# Reshaping a nanobody interface with acylphosphatase

The target was acylphosphatase from Clostridium beijerinckii, a member of a family of small enzymes that hydrolyze acyl phosphates. The site combined a helical face with neighboring loops and a strand near the C-terminus.

Target sequence: MIRYSAIVQGRVQGVGFRYFIQLTACKLSLTGWCKNLMNGNVEIEVQGLENNVLSFVSEIKKGNGFAKVSDIDLNILPVLDGEKKFSIKY

Starting nanobody (VHH): QVQLVESGGGLVQAGGSLRLSCAASGSTLRDYSVGWYRQAPGKQRELVAAIFPADKTGYADSVKGRFTLSRDNAKNTVYLQMNSLKPEDTAVYYCNVDGDRDYWGQGTQVTVSS

The two are predicted to dock like this:
Amino acid sequence: MIRYSAIVQGRVQGVGFRYFIQLTACKLSLTGWCKNLMNGNVEIEVQGLENNVLSFVSEIKKGNGFAKVSDIDLNILPVLDGEKKFSIKY
Amino acid sequence: QVQLVESGGGLVQAGGSLRLSCAASGSTLRDYSVGWYRQAPGKQRELVAAIFPADKTGYADSVKGRFTLSRDNAKNTVYLQMNSLKPEDTAVYYCNVDGDRDYWGQGTQVTVSS
Repeated sequence: MIRYSAIVQGRVQGVGFRYFIQLTACKLSLTGWCKNLMNGNVEIEVQGLENNVLSFVSEIKKGNGFAKVSDIDLNILPVLDGEKKFSIKY
Repeated sequence: QVQLVESGGGLVQAGGSLRLSCAASGSTLRDYSVGWYRQAPGKQRELVAAIFPADKTGYADSVKGRFTLSRDNAKNTVYLQMNSLKPEDTAVYYCNVDGDRDYWGQGTQVTVSS
């Protein structure tokens, strides 16, 4: 189990990117959340099996065809107990 | 200002079908992503399906193969076709538009009896 914080920069708000993130996380059996920041970035915390987290980051970098990711800043976090789902936070 | 109205909910027996509508006024949905969420009693809201610009779609694993999203730009409406319904699909269903602000509808109740 591993947990990351990610700050995603680019054209990433208003293009369905948070839906794409949530569906991708659920497909890969990951938990966590994502949130639009006031500066136009998207913040993610994501947790699960290391190979699935790495796949998630790869998919997020590709985007959904409409989001254009210019940079991702990753930081490792302590794993949380009892997290059961991936949510969009507002 | 965008206003969203969900409709098409109701009571249906397991194995049945319903078609939900998310109709917008105040702006076109043509170039926006629309998500459908559901919330069952005592549970947190979950995303079940999303339609993106150019009508690309994605589904949660729990509904994949049973639910289908479509968009009718002439009616400014997104449809969620729900087939092979199960009691666990019982929830209030909400549509949401992912724009420069998030817009939500009021919800429509779907009840699936065994």

Nothing was tested in the laboratory, so all structures and binding effects are computed predictions. Residues are numbered sequentially along each chain, not by an antibody scheme.

At the outset, the target's Tyr19 was surrounded by residues from the nanobody's framework and all three complementarity-determining regions (CDRs). Each candidate was built from and compared with the reference, the best design up to that point. All mutations were in the nanobody.

## 1. Candidate F52N/D102W

The F52N/D102W mutations were predicted to compromise affinity. In CDR2, Phe52 had rested against the target's Gly16, Tyr19 and Phe20, while Asp102 in CDR3 had formed a salt bridge with target Arg18 and touched Tyr90. The candidate had no reliable pose, but losing either the aromatic ring or the negative charge could explain the decline.

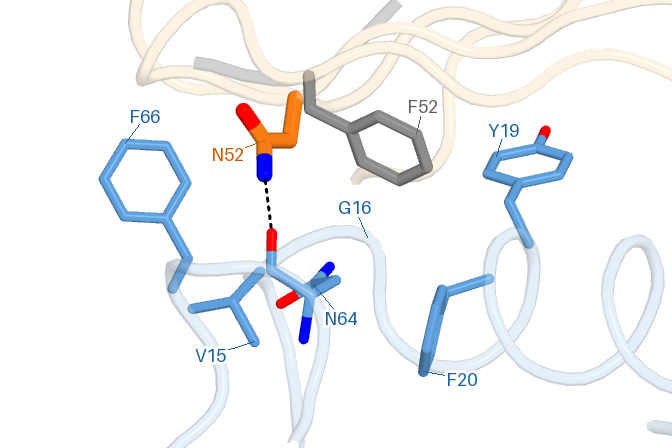
F52N near target Gly16, Tyr19 and Phe20, with the old side chain gray, the new one orange and target residues blue. Throughout, dashed lines are the polar contacts of just the one model drawn; only those that persist from model to model count as bonds in the text.

## 2. Candidate T28I/S33D

T28I/S33D, in CDR1, was computed to be unfavorable for binding. Thr28 had made no lasting contact, whereas Ser33 had lain against the target's Tyr19. No dependable pose emerged, possibly because a charge beside that ring was costly to shield from water.

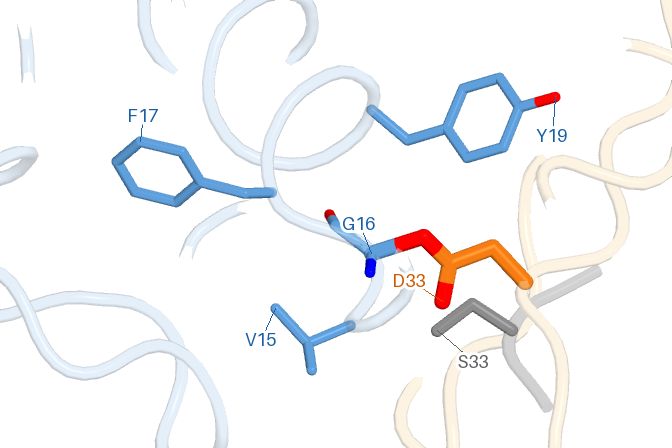
S33D near target Val15, Gly16, Phe17 and Tyr19.

## 3. Candidate S33A/K56R

Binding was examined for S33A/K56R, and the predicted result was a large gain over the reference. Ala33 kept serine's contact with target Tyr19 without the polar hydroxyl. In CDR2, Lys56 had grazed target Asn64, but Arg56 settled against Phe66, an aromatic partner suited to its flat, charged end.

Elsewhere, nanobody Tyr37 gained a hydrogen bond to target Gln22, and the backbone of nanobody Asp98 gained one to Tyr19. Neither mutation could be credited alone, and both were carried into the new reference.

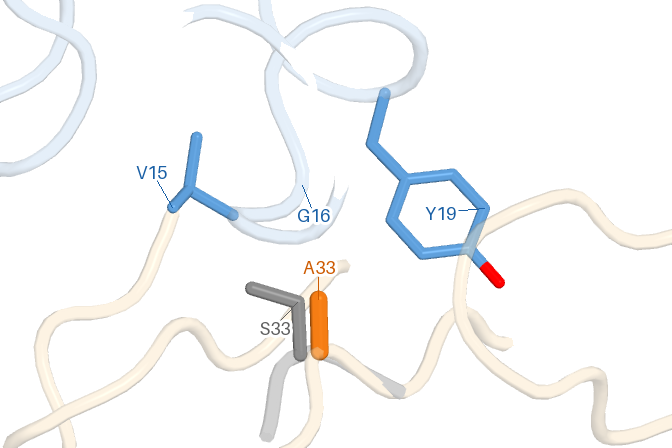
S33A near target Val15, Gly16 and Tyr19.

## 4. Candidate Y59W/R101L

The Y59W/R101L mutations lowered predicted affinity. In CDR2, Trp59 brushed target Leu23, as tyrosine had, and also Lys27. In CDR3, Arg101 had lacked a stable partner, whereas Leu101 packed against target Arg18, Ile88 and Tyr90, with a backbone hydrogen bond to Tyr90. Nanobody Asp98 also gained a hydrogen bond to the target's Val15 backbone. These added contacts did not explain the loss.

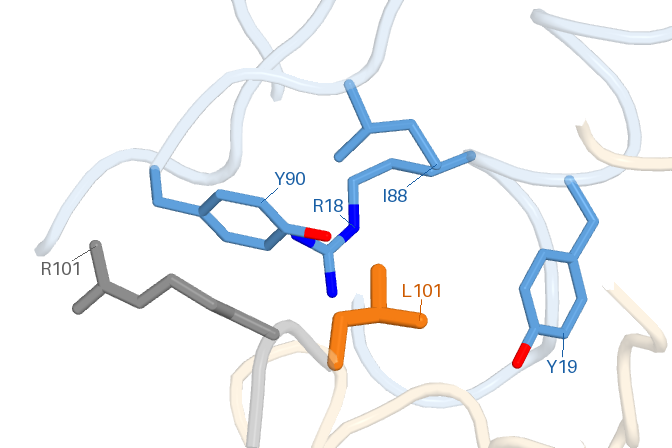
R101L near target Arg18, Tyr19, Ile88 and Tyr90.

## 5. Candidate G99Y/D100E

G99Y/D100E, in CDR3, was modelled as roughly neutral for binding. Gly99 had skimmed target Arg18, and Tyr99 skimmed Gly14 instead. Asp100 had no steady partner, and Glu100 only just reached target Gln13. Although framework Trp104 regained contact with target Tyr90, both mutations seemed too peripheral to matter much, and neither was kept.

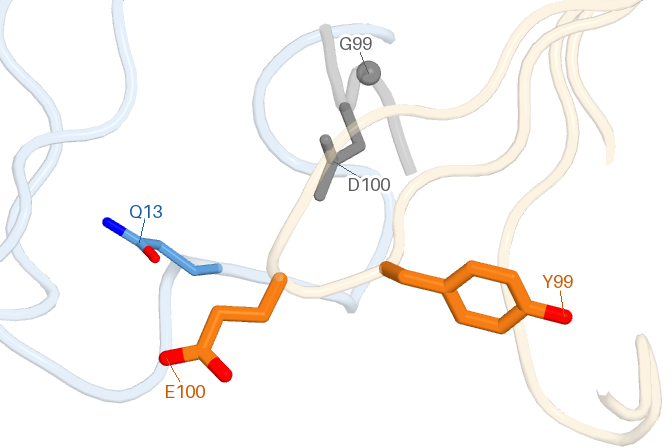
G99Y/D100E near target Gln13, with the old binder laid onto the new pose.

## 6. Candidate A33F/G58L

For A33F/G58L, the computed result was a large loss in binding. Where Ala33 had packed against target Tyr19, Phe33 also reached Val15, Gly16 and Phe66. In CDR2, Gly58 had grazed target Leu23, and Leu58 packed against both it and Phe20. However, the hydrogen bond from nanobody Tyr37 to target Gln22 disappeared, suggesting that the extra bulk disturbed the fit.

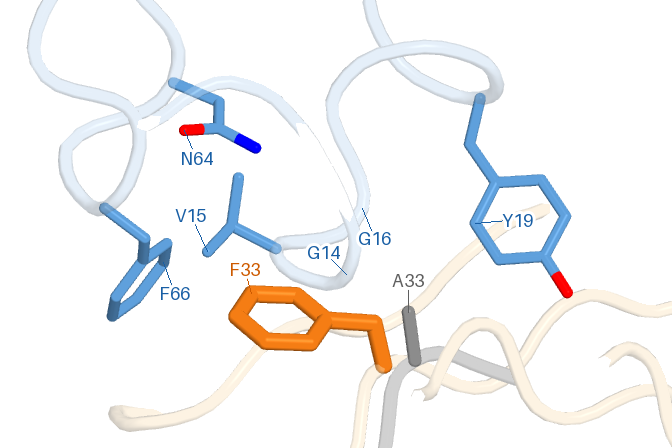
A33F near target Val15, Gly16, Tyr19 and Phe66.

## 7. Candidate A33D/A54S

The A33D/A54S mutations were predicted to weaken affinity severely. Ala33 had contacted target Tyr19, and Ala54 in CDR2 had contacted Phe66. No pose was trustworthy, but both changes introduced polar groups where methyl groups had suited aromatic neighbors. This was the second losing candidate with Asp33.

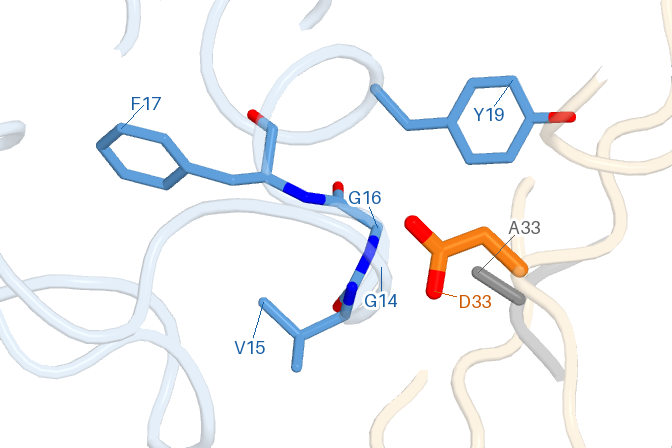
A33D near target Gly16 and Tyr19, with the variant laid onto the reference pose.

## 8. Candidate A33I/A54F

A33I/A54F was computed to be highly unfavorable for binding. The same alanines, facing target Tyr19 and Phe66, became larger while staying nonpolar, and again no reliable pose resulted. Together with the Phe33 candidate, this suggested limited room at position 33, although no mutation there was tested alone.

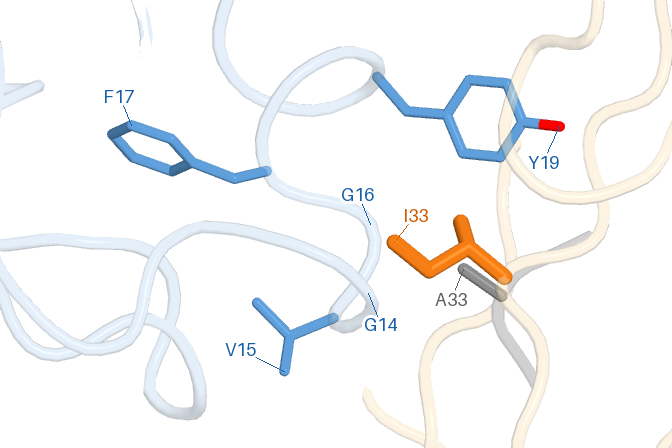
A33I near target Gly16 and Tyr19, with the variant laid onto the reference pose.

## 9. Candidate A50M/R56T

Binding of the CDR2 variant A50M/R56T was predicted to fall far below the reference. Ala50 had adjoined target Tyr19, and Arg56 had lain against Phe66. The complex could not be modelled confidently. Methionine may have crowded Tyr19, while threonine may have been too short to replace arginine.

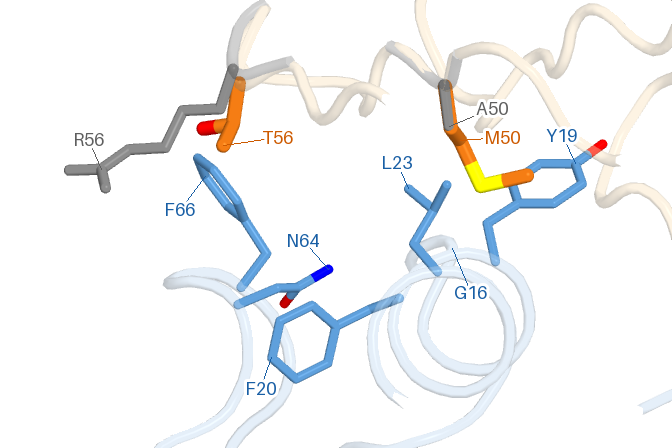
A50M/R56T near target Tyr19 and Phe66, with the variant laid onto the reference pose.

## 10. Candidate F52E/D98E

The F52E/D98E mutations sharply reduced predicted affinity. Phe52 had covered target Gly16, Tyr19 and Phe20. Asp98 in CDR3 had touched target Gly14 and hydrogen-bonded to the Gly16 backbone and, through its own backbone, to Tyr19. With no dependable pose, plausible causes were a charge on a nonpolar patch and a glutamate too long for aspartate's geometry.

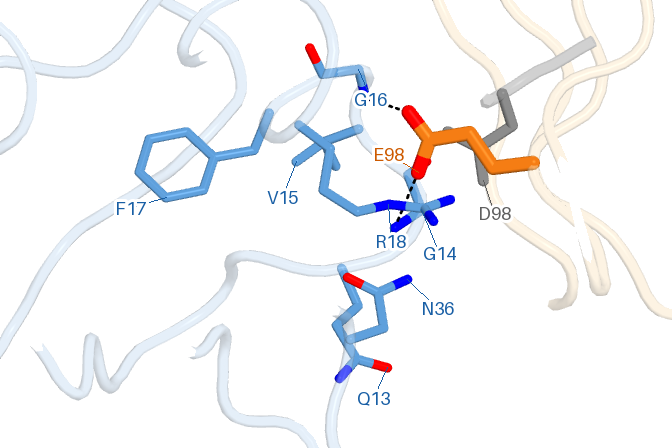
D98E near target Gly14, Val15, Gly16 and Arg18.

## 11. Candidate G58R/Y59R

G58R/Y59R, in CDR2, was predicted to be favorable for binding. Both original residues had only brushed target Leu23. Arg59 still did so, while Arg58 packed against Phe20. A flexible arginine can cover an aromatic ring while keeping its charge near water, which may have helped, though the mutations were not separated. Both entered the new reference.

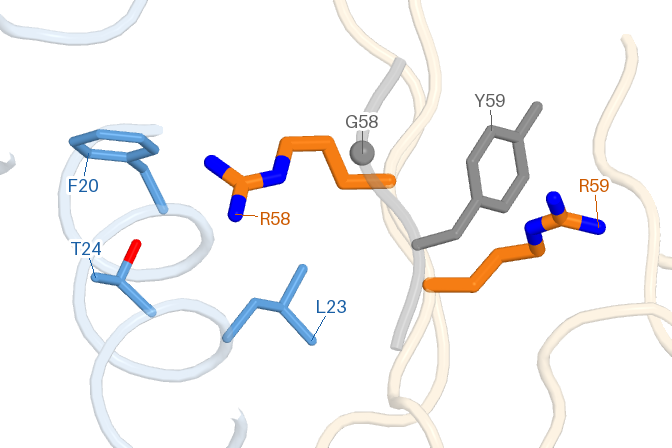
G58R/Y59R near target Phe20, Leu23 and Thr24.

## 12. Candidate F52R/P53L

For F52R/P53L, the modelled result was a large loss in binding. In the reference, Phe52 now contacted target Gly16, Tyr19 and Phe66, and its CDR2 neighbor Pro53 also met Phe66. The candidate lacked a credible pose. Arginine may have been too polar here, and removing proline may have loosened the loop.

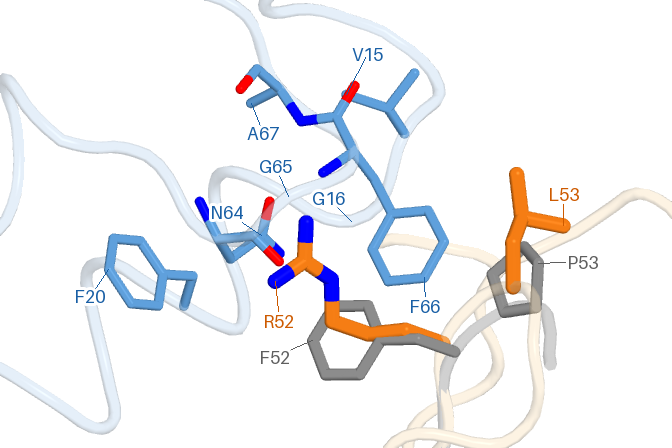
F52R/P53L near target Gly16, Phe20 and Phe66, with the variant laid onto the reference pose.

## 13. Candidate D98Y/D102G

The D98Y/D102G mutations were expected to compromise affinity heavily. Both CDR3 aspartates had formed salt bridges with target Arg18; Asp98 had also hydrogen-bonded to the Gly16 backbone, and Asp102 had touched Tyr90. No convincing pose remained, probably in part because neither replacement could balance the charge of Arg18.

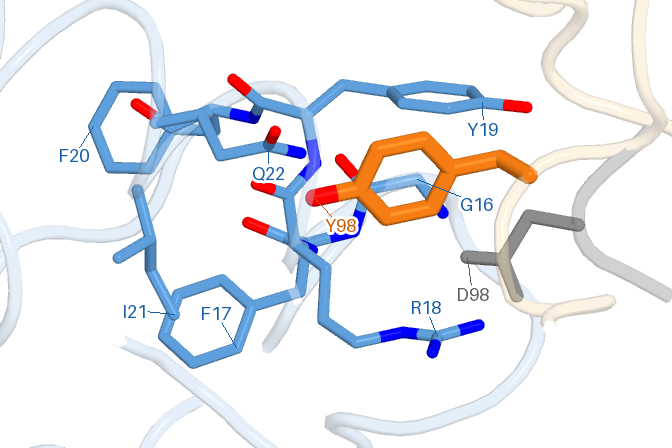
D98Y near target Gly16, Arg18 and Tyr19, with the variant laid onto the reference pose.

## 14. Candidate G35P/V97A

G35P/V97A was computed to be strongly unfavorable for binding. Gly35 in CDR1 had made a backbone hydrogen bond to target Tyr19, which Val97 in CDR3 had barely reached. The pose became uncertain. Proline lacks an amide hydrogen and restricts the backbone, so it may have disrupted that bond.

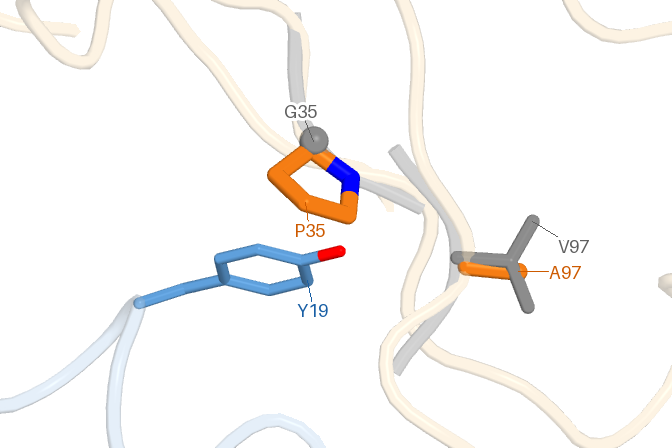
G35P/V97A near target Tyr19, with the variant laid onto the reference pose.

## 15. Candidate G35D/V97L

Binding was examined for G35D/V97L, and the prediction was a steep loss. Leucine modestly enlarged the marginally contacting Val97, while aspartate added bulk and charge where Gly35 had met target Tyr19. No reliable pose was found, perhaps because Tyr19 needed the space glycine left open.

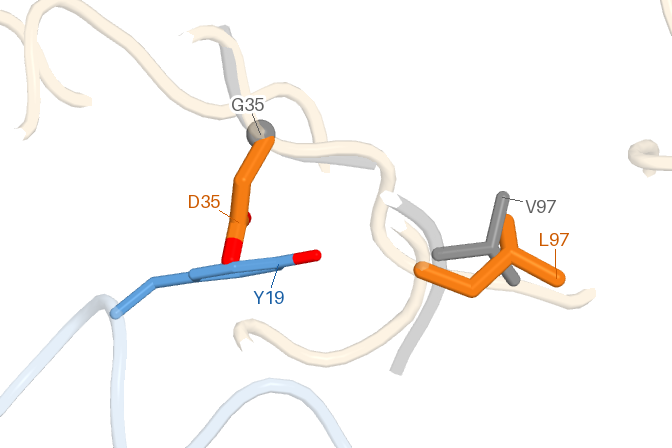
G35D/V97L near target Tyr19, with the variant laid onto the reference pose.

## 16. Candidate G35W/F52N

The G35W/F52N mutations greatly diminished predicted affinity. Tryptophan put a large ring where Gly35 had bonded to target Tyr19, and asparagine removed the ring that had covered Gly16, Tyr19 and Phe66. No pose was dependable. Crowding at position 35 would fit all three replacements tried there, though each came with another mutation.

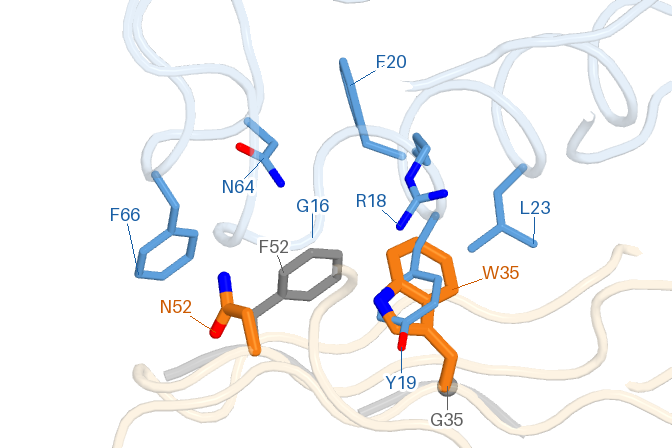
G35W/F52N near target Gly16, Tyr19 and Phe66, with the variant laid onto the reference pose.

## What the target wants from a binder

The best design was candidate 11, carrying S33A/K56R/G58R/Y59R. It was predicted to bind far better than the starting nanobody, with moderate confidence in its interface.

Final sequence: QVQLVESGGGLVQAGGSLRLSCAASGSTLRDYAVGWYRQAPGKQRELVAAIFPADRTRRADSVKGRFTLSRDNAKNTVYLQMNSLKPEDTAVYYCNVDGDRDYWGQGTQVTVSS

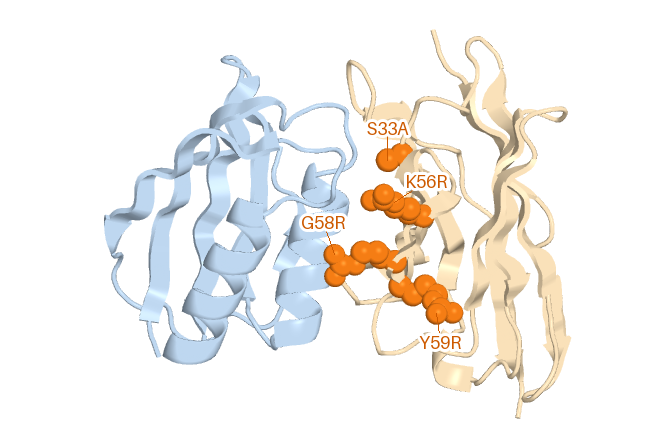
The final complex, with the target pale blue, the nanobody pale orange and side chains differing from the start as orange spheres.

The predictions favored a close-fitting pocket for target Tyr19, with small nanobody residues at Ala33, Gly35 and Ala50 and an aromatic wall at Phe52. Framework Tyr37 and Leu47 and CDR3 Asn96 completed it but were never varied. Nearby, the models favored the acidic Asp98 and Asp102 opposite target Arg18, Pro53 and Arg56 against Phe66, and Arg58 against Phe20.

Because mutations came in pairs, these preferences remain inferences. The predictions argued against bulk or charge in the Tyr19 pocket, polar replacements for Phe52, and altering the aspartates facing Arg18. They also showed that additional contacts did not guarantee a better design.